Mutational analysis of a minibinder against a 3-keto-disaccharide hydrolase domain

The target was a bacterial 3-keto-disaccharide hydrolase domain-containing protein.

Target sequence: MSTEKFYKNFDLSLQFKQEANGNSGVFFRSTFEGTKVSGWQVEVAPPGHDTGGVYESYGRGWLVQIPEEKETILKPGAWNTLRIRVEGGHVQTWLNGQPMVDFTDEKIGQGEGAIALQIHDGGGIKVRWKDLIVNQL

Starting binder sequence: MLPRVPRIRLDGEDVEVEIDRVVKIPEDGSLVVFLRVRKPPRAPAPSPDEESLWEEFLASAREEARRQ

All structures and effects reported here came from computational predictions of the interface, not from measurements.

1. The variant carrying V32A and E51A ranked higher than the starting design and became the current lead. In the binder's third strand, A32 kept contact with target F27 but lost target V37, while binder I25 gained contact with F27. In the helix, A51 gave up a salt bridge to target R128 and rested on target W79 and K130. The salt bridge thus appeared dispensable, although the contacts did not clearly explain the gain.

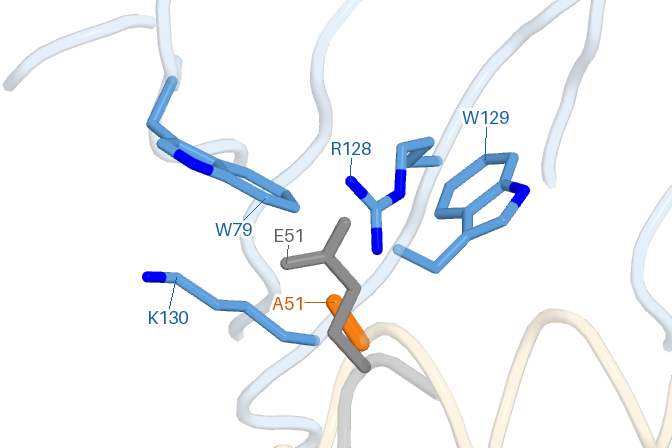
Binder E51A beside target W79, R128, W129 and K130, with the old side chain in gray, the new one in orange and target residues in blue. In every panel, a dashed line is a polar contact in that particular model; a bond that most other predictions lack is treated as absent in the text.

2. With E50A and R66K, both in the helix, computed binding went down. Binder position 50 only grazed the target with either side chain. Binder R66 had formed a salt bridge with target D121, whereas lysine made no stable contact despite having the same charge. The longer reach of arginine may have mattered, but its effect was not isolated.

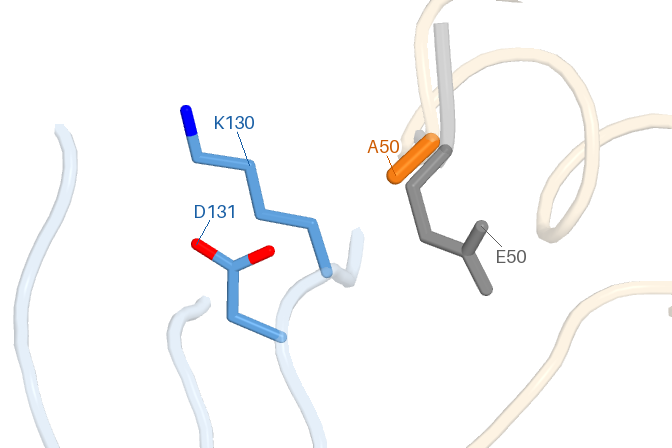
Binder E50A near target K130 and D131.

3. The combination of M1L and E55D outperformed the current lead in silico, and both mutations were carried forward. Binder residue 1 had no stable target contact before or after. In the helix, E55 had only brushed the target in the current lead, but D55 formed a salt bridge with target R128 and packed against target I125. The shorter side chain plausibly placed its negative charge better. Binder L10 also gained contact with target Y7.

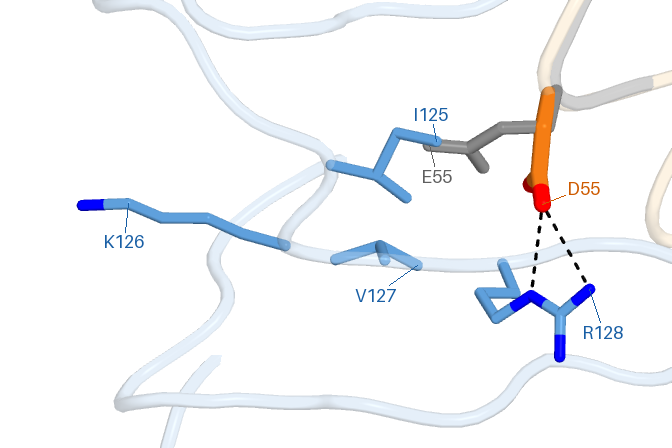
Binder E55D with target I125, K126, V127 and R128.

4. E27F together with W54V was predicted to be strongly deleterious. Phenylalanine at binder loop position 27 lost a hydrogen bond to target Y58. In the helix, the broad ring system of W54 had spanned target L117, W129 and L132, of which valine reached only W129. Poor coverage of this hydrophobic patch was a likely cause, alongside the lost hydrogen bond.

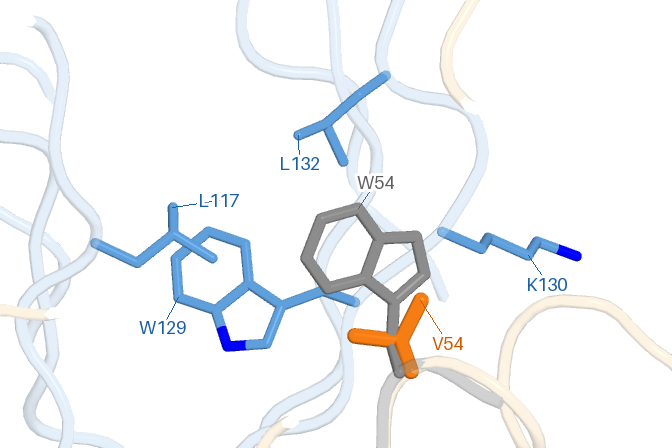
Binder W54V with target L117, W129, K130 and L132.

5. The D28P and S30A variant ranked about level with the current lead and was not retained. Binder loop position 28 remained at the margin of the interface. Binder S30, in the third strand, had hydrogen-bonded to target Q118 and lain against target H120, whereas alanine only skimmed them. The serine hydroxyl therefore seemed to contribute little.

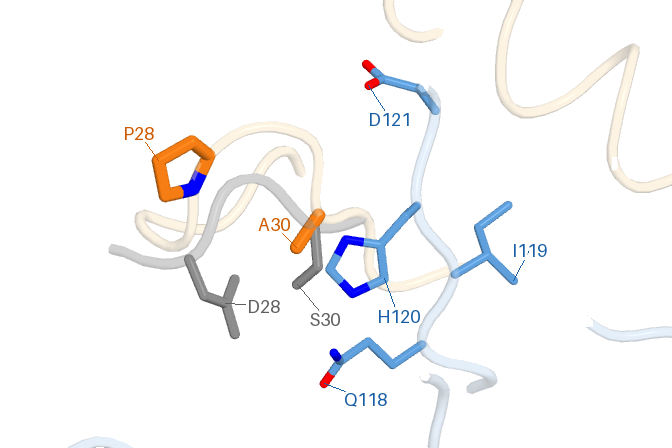
Binder S30A and D28P near target Q118, I119, H120 and D121.

6. Pairing D11N with S30A was predicted to be neutral, and the current lead stood. In the loop after the binder's first strand, N11 lost the contacts with target Y7 but kept hydrogen bonds to the backbone of target V134 and Q136, and added another to Q136. A small polar side chain apparently sufficed without a charge. Binder A30 again lacked the hydrogen bond to target Q118.

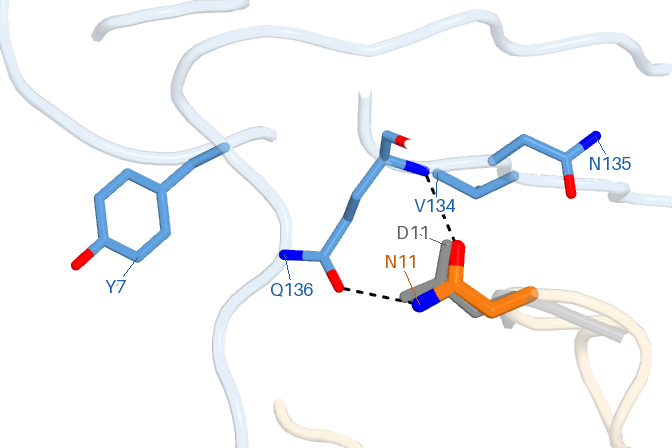
Binder D11N with target Y7, V134, N135 and Q136.

7. The variant with V37N and R62N scored below the current lead. Binder V37, in the third strand, had packed against target E4 and F6, while binder R62, in the helix, had lain along target I119 and hydrogen-bonded to the backbone of target H120. Both asparagines made only glancing contacts. Asparagine was perhaps too polar for the first site and too short for the second.

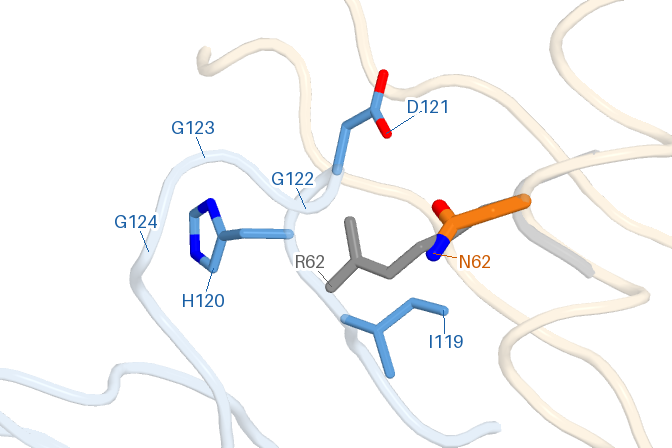
Binder R62N beside the target segment from I119 to G124.

8. When V37P was combined with the reversion D55E, computed binding went down sharply. Binder P37 lost the packing against target E4 and F6, and proline, which has no backbone NH, generally suits strands poorly. Binder E55 lost the salt bridge to target R128 and the contact with target I125, although binder D49 now paired with R128. Either mutation could have contributed.

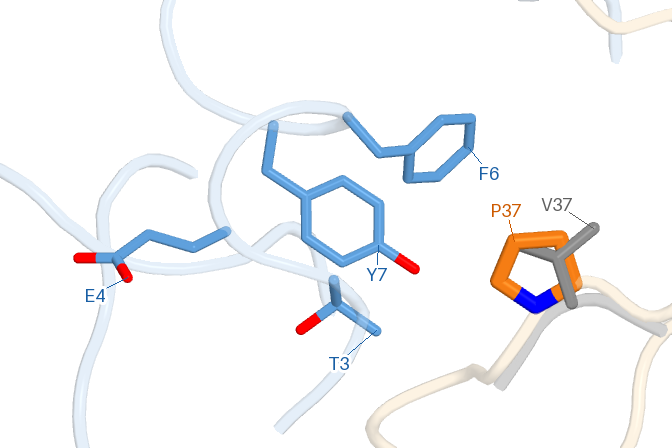
Binder V37P with target T3, E4, F6 and Y7.

9. W54M with R62L ranked far lower than the current lead. Binder M54 retained target W129 but lost target L117 and L132, as valine had. Binder L62 touched target I119, D121, G124 and I125, yet its side chain could not hydrogen-bond to the backbone of target H120. The wider packing apparently did not compensate for these losses.

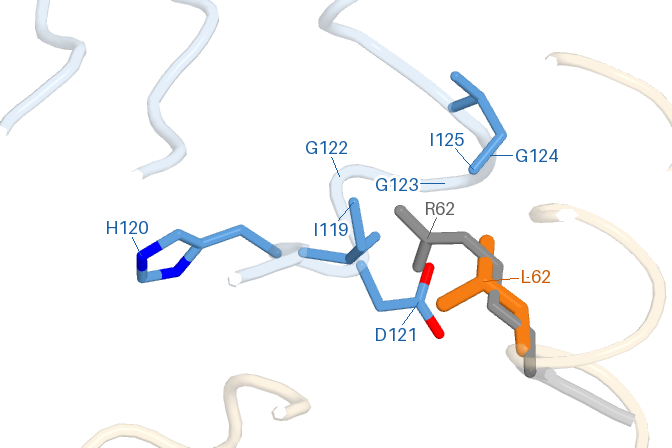
Binder R62L beside the target segment from I119 to I125.

10. S30A and K39G left computed binding essentially unchanged and were not adopted. Binder loop position 39 had no persistent target contact as either lysine or glycine. Binder A30 still leaned on target Q118 without a hydrogen bond. Alanine had now been tolerated here alongside three different mutations, strengthening the inference that this bond was unnecessary.

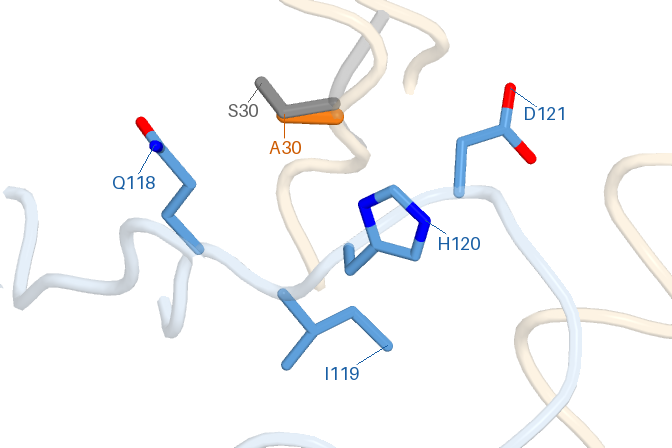
Binder S30A with target Q118, I119, H120 and D121.

11. The D11Y and A51L variant underperformed the current lead in silico. Binder Y11 kept the backbone pairing with target V134 but exchanged hydrogen bonds to target Y7 and Q136 for one to the backbone of target F6. Binder L51 reached target R128 and K130 as well as W79, while binder W54 lost target L117. The added bulk may have disturbed the existing fit even as it created contacts.

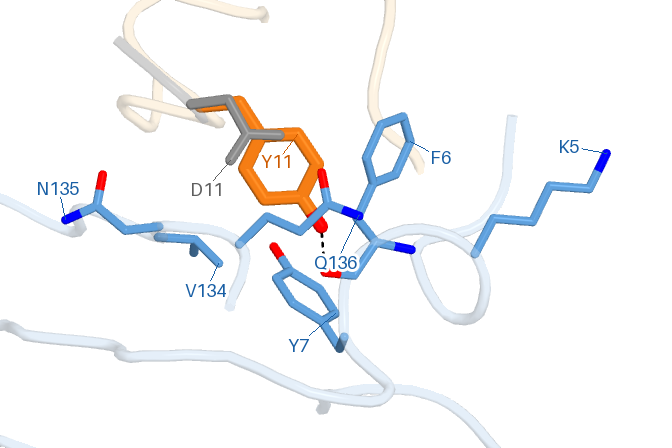
Binder D11Y with target F6, Y7, V134, N135 and Q136.

12. Introducing D28Y and L31P gave a variant that scored far below the current lead. Binder Y28 made only marginal contacts. In the third strand, P31 kept a backbone hydrogen bond and packing with target I119 but lost target D121, and binder W54 again lost target L117. Proline may have strained the pairing between binder and target strands, although the contact changes were modest for so large a decline.

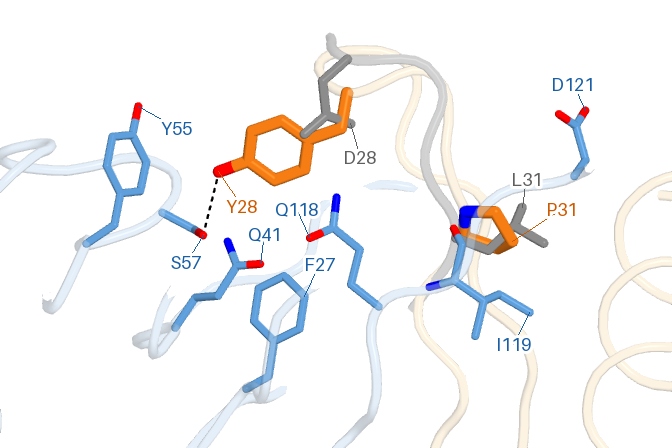
Binder L31P and D28Y with target Q41, Y55, Q118, I119 and D121.

13. The adjacent mutations S30N and L31F were together predicted to be deleterious. Binder N30 lost the hydrogen bond to target Q118, a loss already tolerated with alanine, and F31 kept the leucine's contacts with target I119 and D121. Nearby, binder I25 exchanged target V37 for Q118. The larger side chains may have shifted this region, but the direct contacts offered no clear explanation.

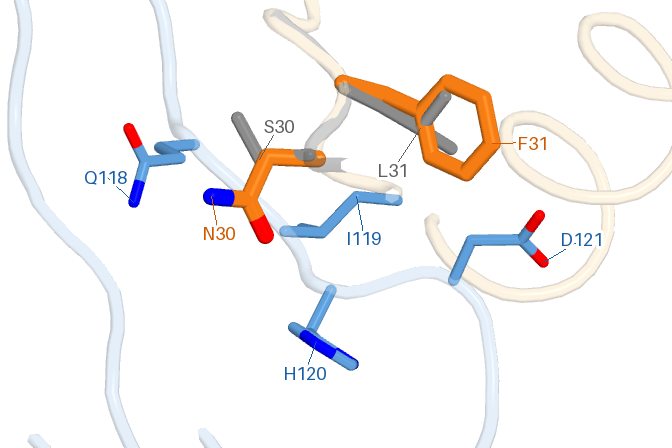
Binder L31F and S30N with target Q118, I119, H120 and D121.

14. With I8Y and L58F, the design ranked lower. In the binder's first strand, Y8 lost packing against target F6, kept target L132, and gained target V134 and a hydrogen bond to target Y7. In the helix, F58 extended beyond target I119 to L117 and W129, both also contacted by binder W54. The original aliphatic side chains may have fitted these hydrophobic sites better than rigid rings did.

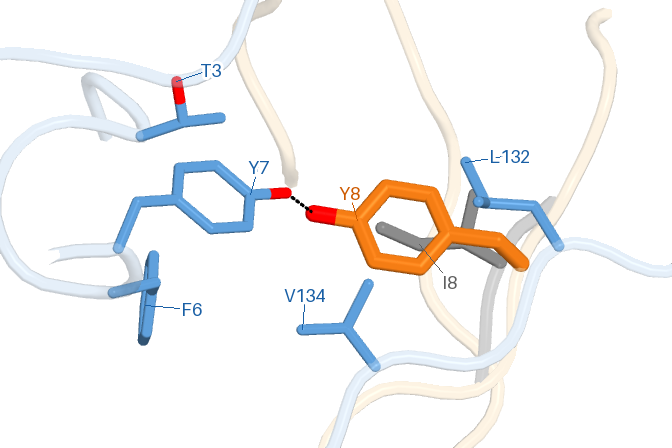
Binder I8Y with target F6, Y7, L132 and V134.

15. R9M combined with W54F scored below the current lead. In the first strand, M9 preserved the backbone hydrogen bonds to target L132 and V134 and the packing against target I133. Binder F54 held target W129 and L132 but fell short of target L117. This pointed to the smaller ring as the likelier cause, though removing the arginine's charge might also have mattered.

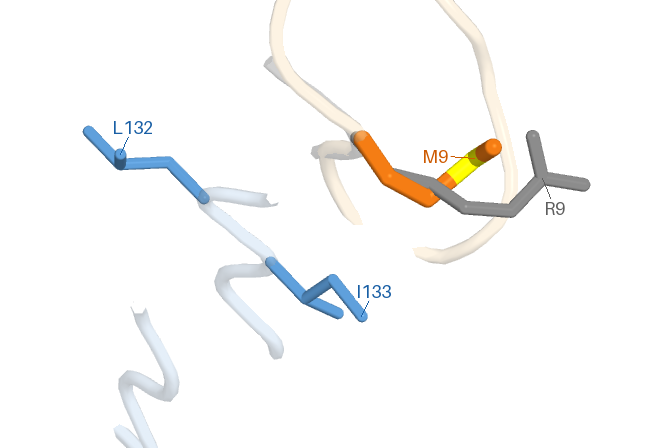
Binder R9M beside target L132 and I133.

16. The variant bearing D11I and L31M underperformed in silico by a wide margin. Binder I11 lost the hydrogen bonds to target Y7, V134 and Q136, and nearby binder R9 lost its backbone bond to target L132. Binder M31 stayed paired with target I119 but no longer touched target D121. A branched, nonpolar residue at position 11 may have loosened the first strand from the target.

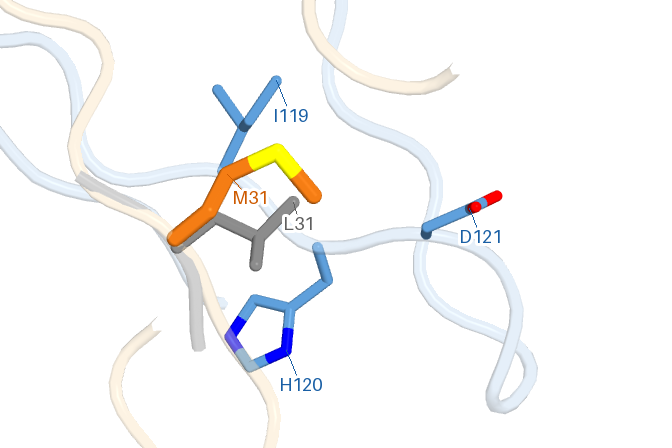
Binder L31M with target I119, H120 and D121.

17. D11Y together with W54Y was predicted to be severely deleterious. The binder could not be placed reliably on the target, so no new contacts could be assigned. The mutations replaced both the aspartate that had bonded to target Y7 and Q136 and the tryptophan that had covered target L117, W129 and L132. A tyrosine hydroxyl might suit that hydrophobic patch poorly.

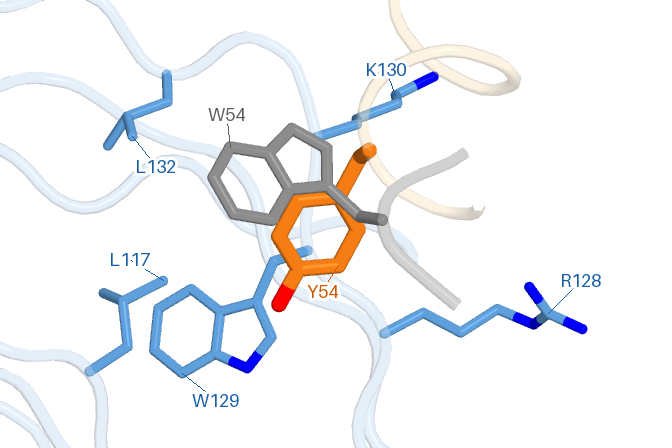
Binder W54Y with target L117, R128, W129, K130 and L132.

18. With W54V and R62S, computed binding went down steeply. The modelled binding mode was again too uncertain to interpret. Both mutations shortened helix side chains that had contacted the target in the current lead, W54 around target W129 and R62 at target I119 and H120, so the helix may have lost support at both sites.

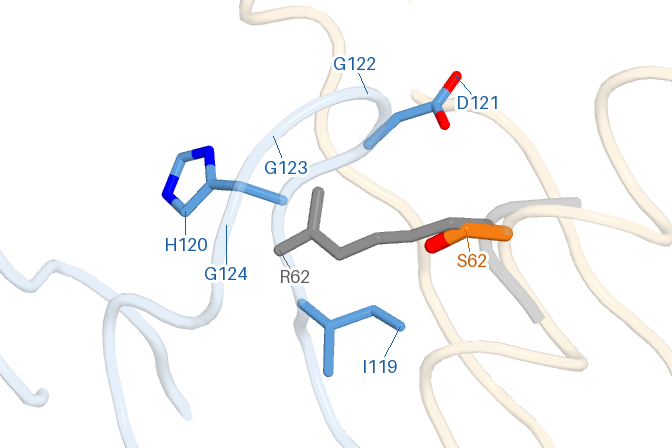
Binder R62S beside the target segment from I119 to G124.

The best design overall was variant 3, which carried M1L, V32A, E51A and E55D. It ranked higher than the starting design, and its interface was predicted with confidence.

Final binder sequence: LLPRVPRIRLDGEDVEVEIDRVVKIPEDGSLAVFLRVRKPPRAPAPSPDEASLWDEFLASAREEARRQ

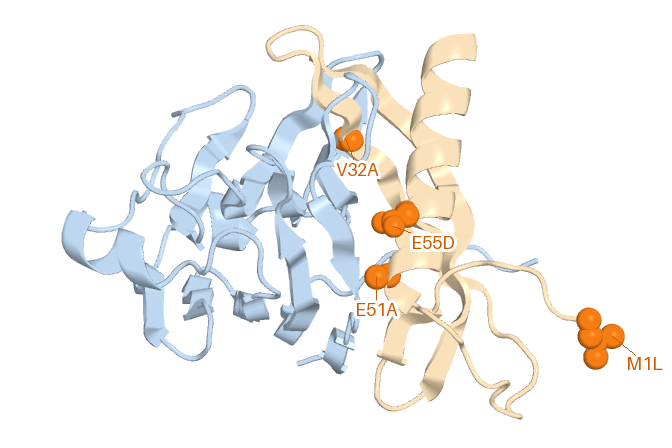
The final complex, with the target in pale blue, the binder in pale orange and the side chains that differ from the start as orange spheres.

Against this target, the predictions favored a binder that paired its backbone with target strands in two places: binder R9 and D11 with target L132 and V134, and binder L31 and V33 with target I119 and L117. Position 11 was best served by a small polar residue, aspartate or asparagine, and position 31 by leucine. The aliphatic binder residues I8 and V37 covered target F6, while binder V23, I25 and F34, which were never varied, covered the surface around target F27 and F32.

Along the binder's helix, the most consistent preference was for tryptophan at position 54, spanning target L117, W129 and L132. The predictions also favored alanine at 51, aspartate at 55 opposite target R128, leucine at 58 against target I119, and arginine at 62 and 66 near target H120 and D121. Elsewhere in the binder, positions 30 and 32 accepted alanine.

They disfavored proline in the third strand, any tested replacement of binder W54, isoleucine or tyrosine at position 11, and added bulk at positions 8, 31, 51 and 58, even where it created contacts. Because every variant carried two mutations, these preferences for individual positions remained inferences.